Target, a bacterial helix-turn-helix domain-containing protein: MTAEKLYTQEEAATLLSIAPKTLGDWLRSGKIVGTKIGRKWMITETDLEDFIKKGRVIRQEEPKEEGHGK

Starting nanobody: QVQLVESVGGLVQPGDSLRLSCAASGPNFSKYNIAWFRQVPGKEREFVSHIFPKGLAVYADSVEGRFTISRDSAKRTVYLQMNTLAPEDTAAYYCAALRGFRGPVGDESIYDSWGQGTLVTVSS

Computed backbone of the complex, before any changes:
Amino acid sequence: MTAEKLYTQEEAATLLSIAPKTLGDWLRSGKIVGTKIGRKWMITETDLEDFIKKGRVIRQEEPKEEGHGK
Amino acid sequence: QVQLVESVGGLVQPGDSLRLSCAASGPNFSKYNIAWFRQVPGKEREFVSHIFPKGLAVYADSVEGRFTISRDSAKRTVYLQMNTLAPEDTAAYYCAALRGFRGPVGDESIYDSWGQGTLVTVSS
Repeated sequence: MTAEKLYTQEEAATLLSIAPKTLGDWLRSGKIVGTKIGRKWMITETDLEDFIKKGRVIRQEEPKEEGHGK
Repeated sequence: QVQLVESVGGLVQPGDSLRLSCAASGPNFSKYNIAWFRQVPGKEREFVSHIFPKGLAVYADSVEGRFTISRDSAKRTVYLQMNTLAPEDTAAYYCAALRGFRGPVGDESIYDSWGQGTLVTVSS
């Protein structure tokens, strides 16, 4: 069995160059697939890639915000 | 607004490699997502690859393992290394820029700026 990389909410938000709160909102609404382990959201590498490529959402509203990168 | 200029493409044989570059001018290169798309005449434009400001790279399934996207902040340039080219890779290749990730990377409508396109031909 191959272990798959897991990202925390903070790690994934950094990779996407978005605010952690924005990613948190997406996780809670099901816009991105994640797994809650205890009180923390975790996102597999596969689910992050699927979201990035396909916008695989259970429900649908995309943020309109410009990037937050510095 | 960022301006994008692709390198000259080329005519190659199956199995060959080719590297495209996308040079960005204008402010804030470090804040842009850069993507490559390709289009065969008469078909829809197809997502190829996307690189995030901090270097995360994503690929269409059809090119994963063969193509590599990278960025060089000092040169303000994104590269697409295309290995093991096949006739189905023949297309006009376009780079595109997006400030602020906001939707599926294959959605052309999220991109703010586009290059002029460059033709890559892989003989059959």

The site centers on the target's helical residues Leu15, Leu16, Trp26 and Glu49 to Lys54, with loop residues Ser17 and Gly55. The binder meets it mainly through CDR2 and CDR3. Numbering is sequential along each chain, not an antibody scheme. All structures and binding effects are computed estimates, untested by experiment.

Each trial makes substitutions in the reference, the best binder so far, which stays in place unless a variant outranks it.

## Trial 1

Q: What does K31R+F101L+G106I do?

A: It ranks worse, with no reliable pose. In the reference, CDR3's Phe101 rests against hydrophobic target residues Leu16, Trp26, Phe51 and Ile52. Leucine may cover them less well, though the other substitutions could also contribute.

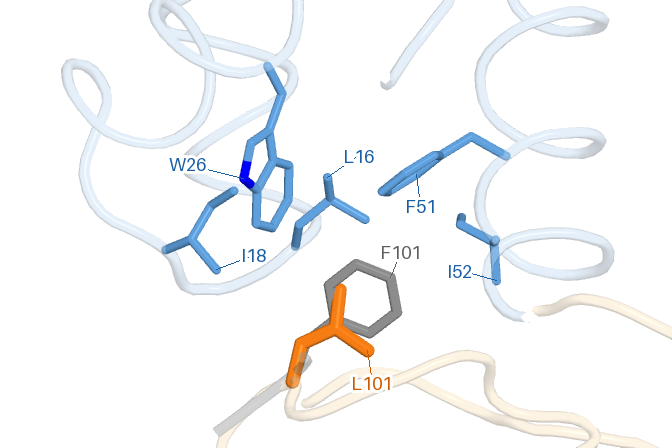
F101L near target Leu16, Trp26 and Phe51, with the old side chain gray, the new orange and target residues blue. Here and below, any dashes link polar atoms that lie close in one sampled model; the discussion ignores those that don't recur across predictions.

## Trial 2

Q: How does P53S+R99K+F101L fare?

A: It ranks far worse and cannot be placed confidently. Besides losing the Phe101 ring, it replaces CDR2's Pro53, which lies against target Ser17. Binder Arg99 has no consistent contact to lose.

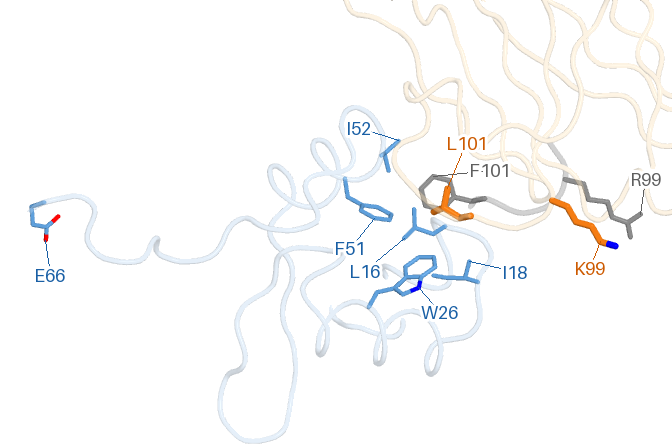
F101L and R99K with target Leu16, Trp26 and Phe51.

## Trial 3

Q: What about Y59F's acidic counterpart, Y59E, in Y59E+F101S?

A: This is a far poorer predicted binder, with an uncertain pose. Binder Tyr59 bonds to target Lys53 through its backbone, which glutamate could also do. Small, polar Ser101 facing a hydrophobic patch is the likelier problem.

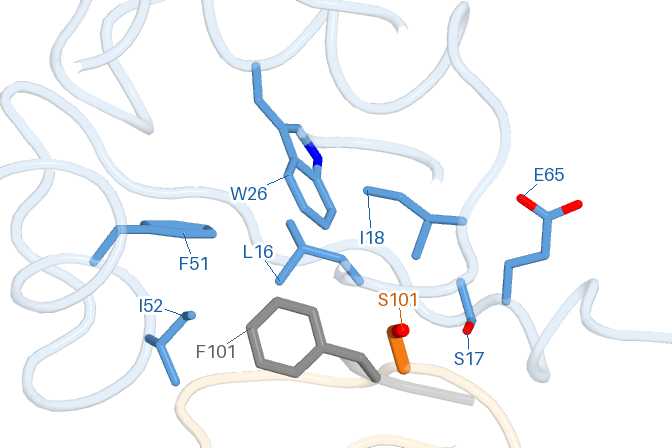
F101S overlaid on the reference pose near target Trp26 and Phe51.

## Trial 4

Q: Where does L56Y+G106L rank?

A: It ranks better and becomes the reference. CDR2's Leu56 touches only target Leu15; tyrosine also reaches Ile52 and hydrogen-bonds to Glu49, suiting a spot where nonpolar surface meets an acid. Binder Leu106 leans on target Lys53, which glycine only grazes. The pose shifts, bringing binder Val58 against Glu49 and taking Phe101 off Ile52. Either substitution may account for the gain.

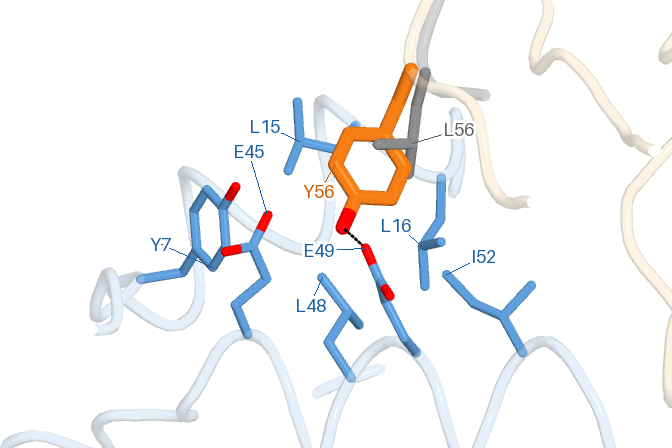
L56Y with target Leu15, Glu49 and Ile52.

## Trial 5

Q: What follows from Y56V+F101S+L106A?

A: The variant ranks far worse, without a dependable pose. All three contacting side chains shrink, probably uncovering hydrophobic surface, and valine cannot make Tyr56's hydrogen bond to target Glu49.

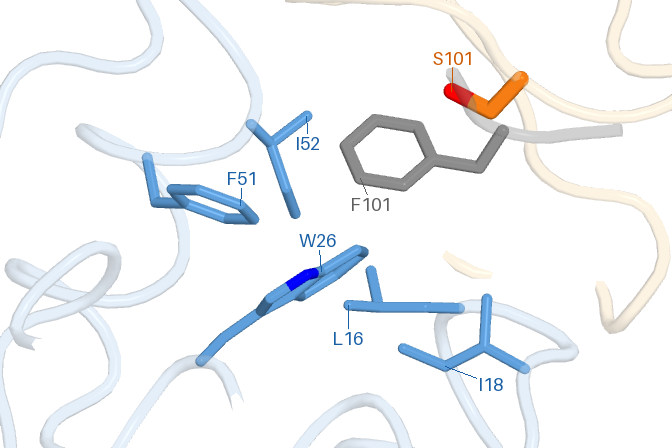
F101S overlaid on the reference pose near target Leu16 and Trp26.

## Trial 6

Q: How does P53N+P104D+L106Y compare?

A: It ranks far worse, and its placement is unclear. The binder's prolines lie against target Ser17 (Pro53) and Lys54 and Gly55 (Pro104). Replacing them may loosen both loops, while Tyr106 adds bulk beside target Lys53.

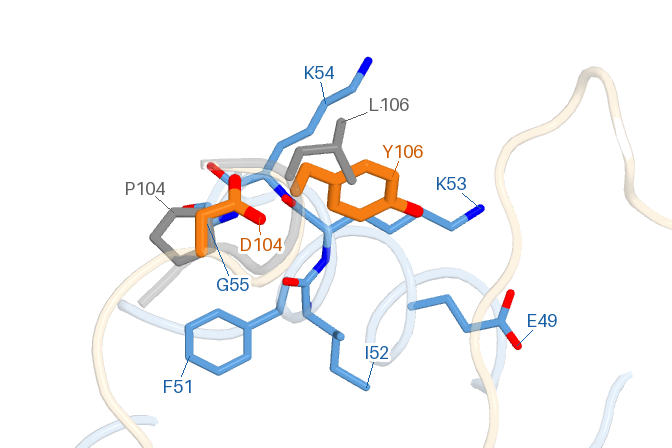
P104D and L106Y overlaid on the reference pose near target Lys53 and Lys54.

## Trial 7

Q: What happens with P53S+V58A+F101L?

A: A far poorer predicted binder results, with no trustworthy pose. Binder Val58 sits against target Glu49, Ile52 and Lys53. Trimming it alongside Pro53 and Phe101 plausibly weakens both loops' packing.

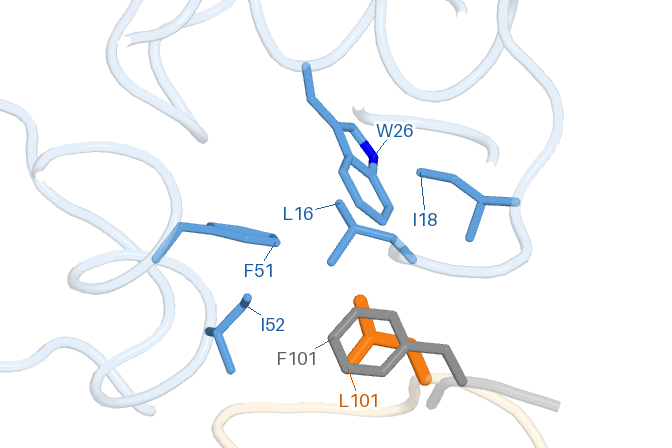
F101L with target Leu16, Trp26 and Phe51.

## Trial 8

Q: And Y56L+F101L?

A: It ranks worse. Leu56 keeps target Leu15 but loses Ile52 and the Glu49 hydrogen bond, and binder Val58 also leaves Glu49. Leu101 retains Leu16 but gives up Ile18, Trp26 and Phe51. Leucine seems to lack the rings' reach at both positions.

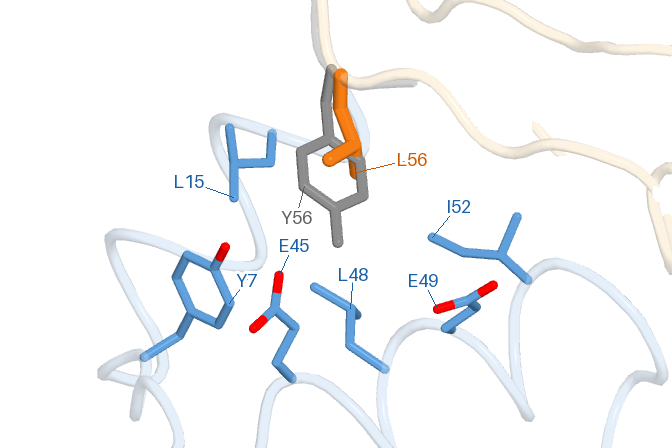
Y56L with target Leu15, Glu49 and Ile52.

## Trial 9

Q: What does Y59F+G100Y+E108P bring?

A: It is a better predicted binder and the new reference. Phe59 preserves the backbone hydrogen bond to target Lys53, while CDR3 positions 100 and 108 make no steady contact before or after. The contacts do not explain the gain.

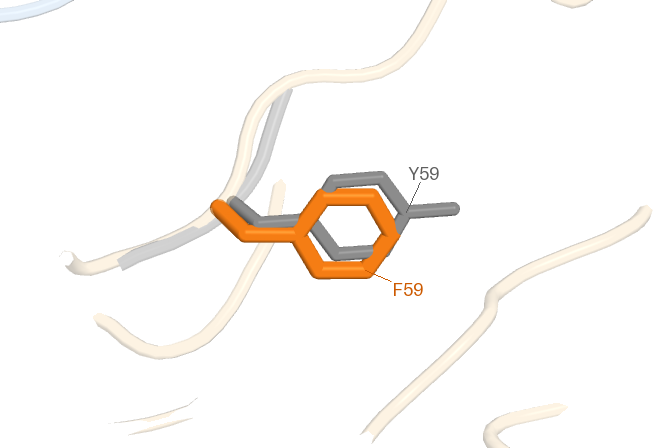
Y59F, with no target residue near enough to draw.

## Trial 10

Q: How does N33H+F59Y+F101L rank?

A: Far worse. Leu101 loses the ring's contacts with target Trp26 and Phe51, a likely cause. Binder Phe52 trades target Leu16 for Leu15, and Tyr56 leaves Leu48. Binder position 59 keeps its backbone bond, and 33 remains without steady contact.

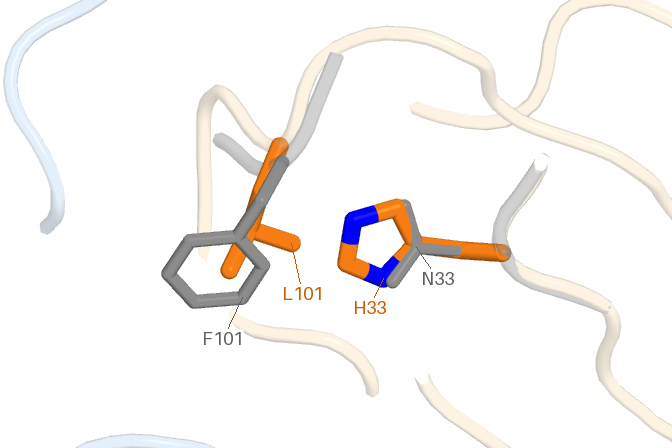
F101L and N33H, with the reference overlaid on the new pose and no target residue near enough to draw.

## Trial 11

Q: What comes of V58N+G103A+V105Y?

A: It ranks far worse, with no reliable pose. Both binder valines flank target Ile52 and Lys53, and Val105 forms a backbone-to-backbone hydrogen bond with Ile52. Polar asparagine and bulky tyrosine may disturb this close fit.

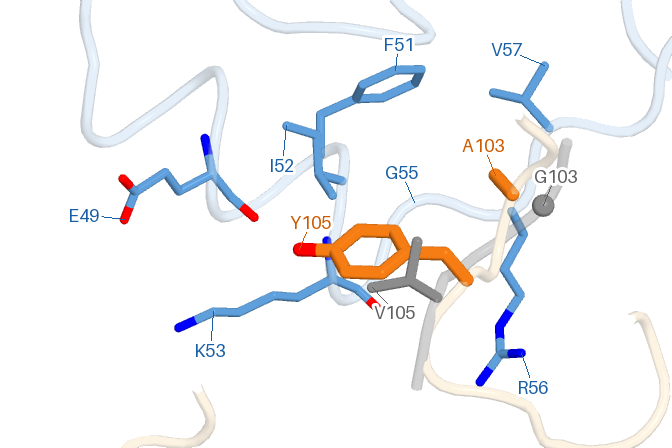
V105Y and G103A overlaid on the reference pose near target Ile52 and Gly55.

## Trial 12

Q: How does F52W+A57I+F101W do?

A: It is a far poorer predicted binder. Trp52 keeps target Leu16 and Ile52; Trp101 keeps Phe51 and gains Leu16 and Ile52 but loses Trp26. Binder position 57 no longer grazes target Glu49, and Tyr56's hydrogen bond to it disappears. Larger rings may unsettle the fit.

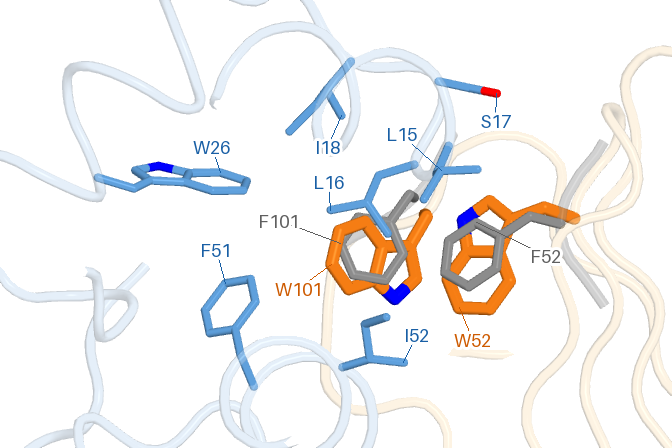
F101W and F52W with target Leu16, Trp26 and Ile52.

## Trial 13

Q: What is the effect of F59I+R102T+V105E?

A: The design ranks far worse. Ile59 keeps its backbone bond and Thr102 is peripheral, but Glu105 loses valine's packing and backbone bond with target Ile52, perhaps because charge suits that surface poorly. The pose shifts: binder Glu64 gains a salt bridge to target Lys53, but Tyr56 loses its Glu49 bond and Phe101 leaves Phe51.

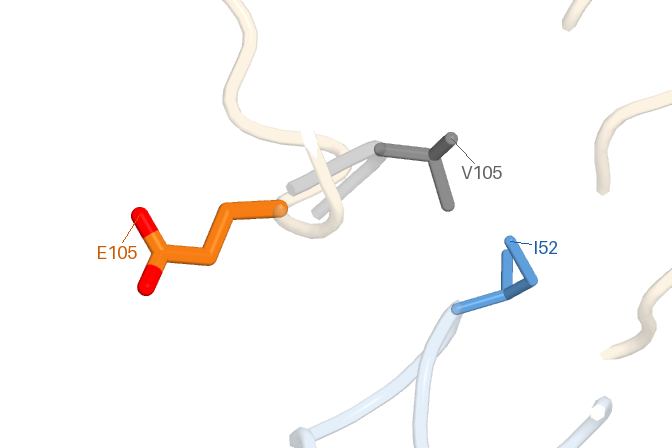
V105E near target Ile52, with the reference overlaid on the new pose.

## Trial 14

Q: Where does F101W+P104Q land?

A: It ranks far worse. Trp101 adds target Leu16 and Ile52 to its contacts, while Gln104 trades Gly55 for Lys53 and hydrogen-bonds to the Lys54 backbone. These gains do not explain the result; losing proline's rigidity might.

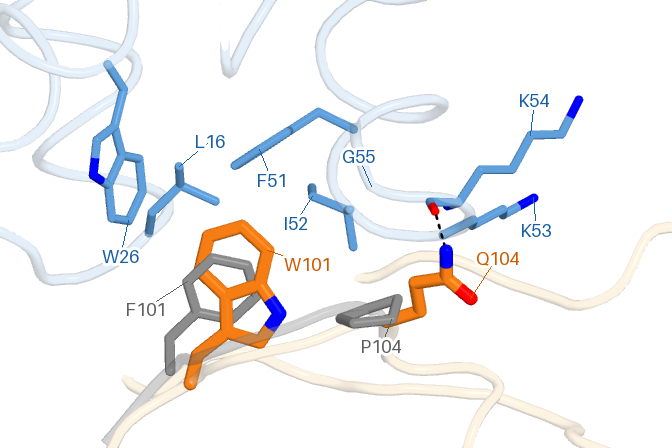
F101W and P104Q with target Trp26, Phe51 and Lys54.

## Trial 15

Q: What about F59G+G103K+L106F?

A: This ranks far worse. Lys103 replaces glycine's glancing contacts with packing on target Phe51 and Ile58 and hydrogen bonds to the Phe51 and Lys54 backbones. Phe106 still touches target Lys53 but loses Leu106's backbone bond to it. Gly59 keeps its own bond yet may loosen CDR2. The cause remains uncertain.

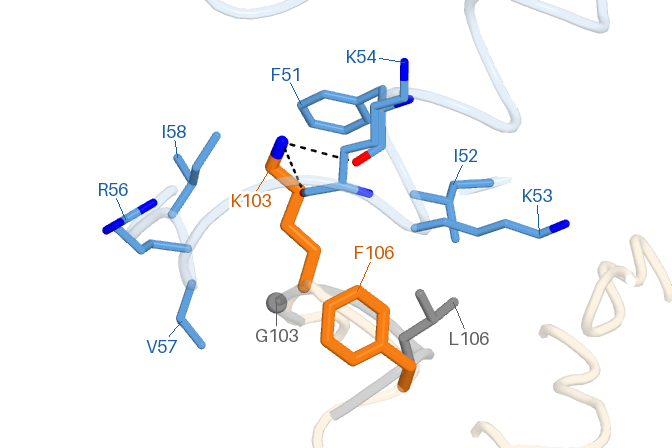
G103K and L106F with target Phe51, Lys53 and Lys54.

## Trial 16

Q: How does A57K+G103P+L106K fare?

A: It ranks better and takes over as the reference. Pro103 settles against target Phe51 and Gly55, where glycine makes only glancing contacts, and may stiffen CDR3. Binder Phe47 gains target Lys53, and Phe101 gains Leu16. Lys106 still packs against Lys53, though without the backbone bond, and Lys57, like alanine, only brushes target Glu49. Proline is a plausible contributor, but is not tested alone.

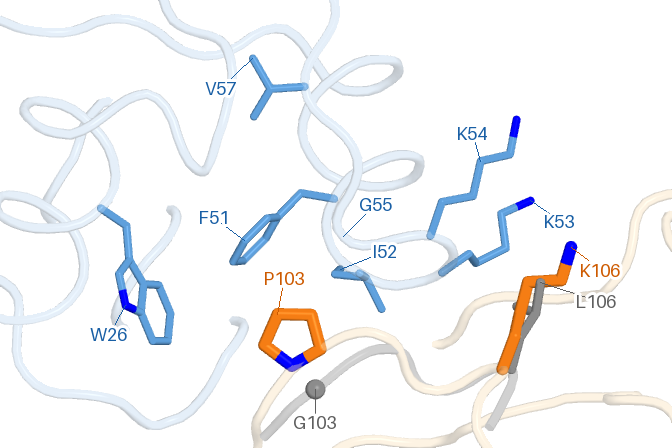
G103P and L106K with target Phe51, Lys53 and Gly55.

## Trial 17

Q: What does Y56M+K57F+P104V do?

A: It gives a far poorer predicted binder with an unresolved pose. Tyr56 spans target Leu15, Leu48, Glu49 and Ile52, and methionine offers neither its ring nor its hydroxyl. Replacing Pro104 beside target Lys54 may add to the cost.

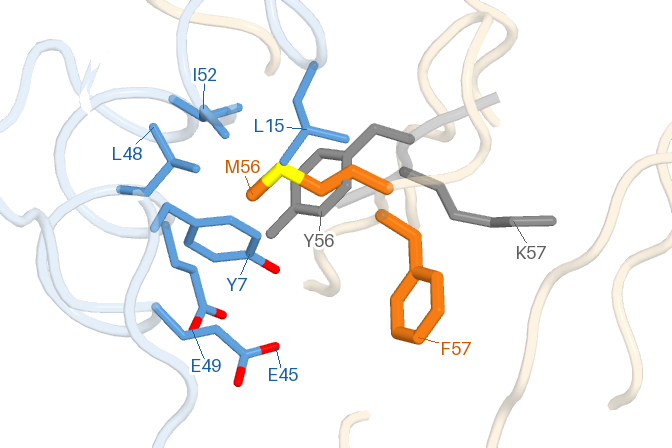
Y56M and K57F with target Leu15, Leu48 and Glu49.

## Trial 18

Q: How does F52I+V105F compare?

A: It ranks far worse and has no convincing pose. Ile52 in the binder removes a ring lying on target Leu16 and Ile52, while Phe105 may crowd the close backbone pairing that valine allows.

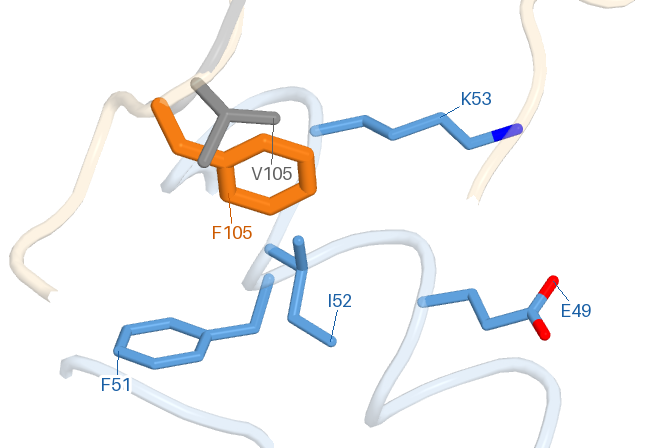
V105F overlaid on the reference pose near target Ile52 and Lys53.

## Trial 19

Q: What happens with K54N+F101L+P103G?

A: The variant ranks far worse, its pose uncertain. Binder Lys54 only skims target Thr14 and Ser17, so the likelier cost is losing Phe101 and Pro103, which both rest on target Phe51.

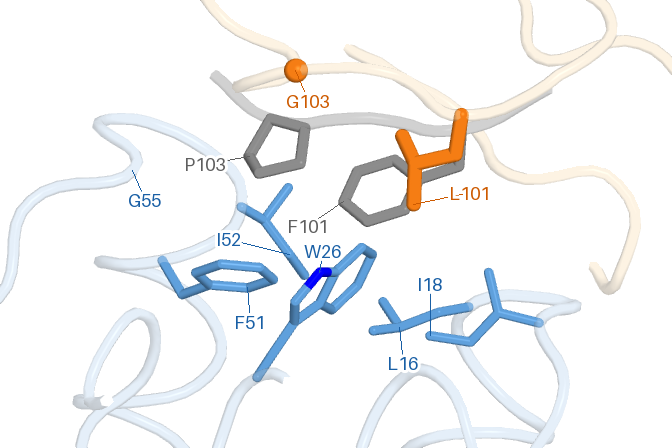
F101L and P103G overlaid on the reference pose near target Trp26, Phe51 and Gly55.

## The resulting design

The best design comes from trial 16 and carries L56Y+A57K+Y59F+G100Y+G103P+G106K+E108P. It ranks far better than the start, with moderate confidence in its predicted interface.

Its sequence: QVQLVESVGGLVQPGDSLRLSCAASGPNFSKYNIAWFRQVPGKEREFVSHIFPKGYKVFADSVEGRFTISRDSAKRTVYLQMNTLAPEDTAAYYCAALRYFRPPVKDPSIYDSWGQGTLVTVSS

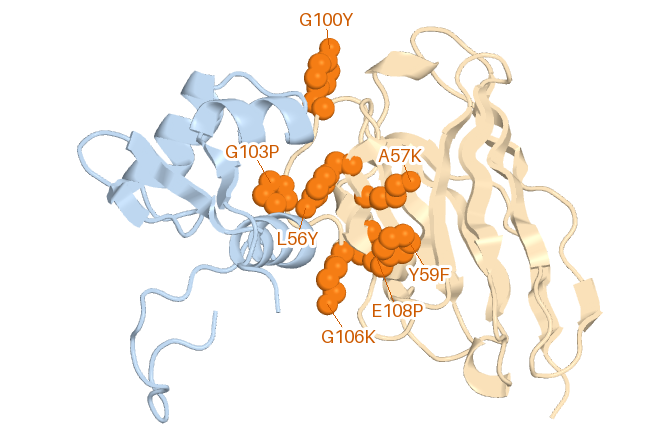
The final complex, with the target pale blue, the binder pale orange and side chains that differ from the start as orange spheres.

## What this target wants

The predictions favor closely fitted hydrophobic coverage edged by hydrogen bonds, though combined substitutions make each preference an inference. Binder Phe101 covers target Leu16, Trp26, Phe51 and Ile52, helped by Phe52. Tyr56 joins packing on Leu15, Leu48 and Ile52 with a hydrogen bond to Glu49.

Compact binder valines at 58 and 105 suit target Ile52 and Lys53, and prolines at 53, 103 and 104 suit the site's edges. Target Lys53 takes a backbone bond from binder position 59, a salt bridge from Asp61, and packing from leucine or lysine at 106.

The predictions argue against leucine, serine or tryptophan at binder position 101, losing Tyr56, bulk or charge at 105, and replacing the contacting prolines. Extra contacts alone do not ensure a better predicted binder.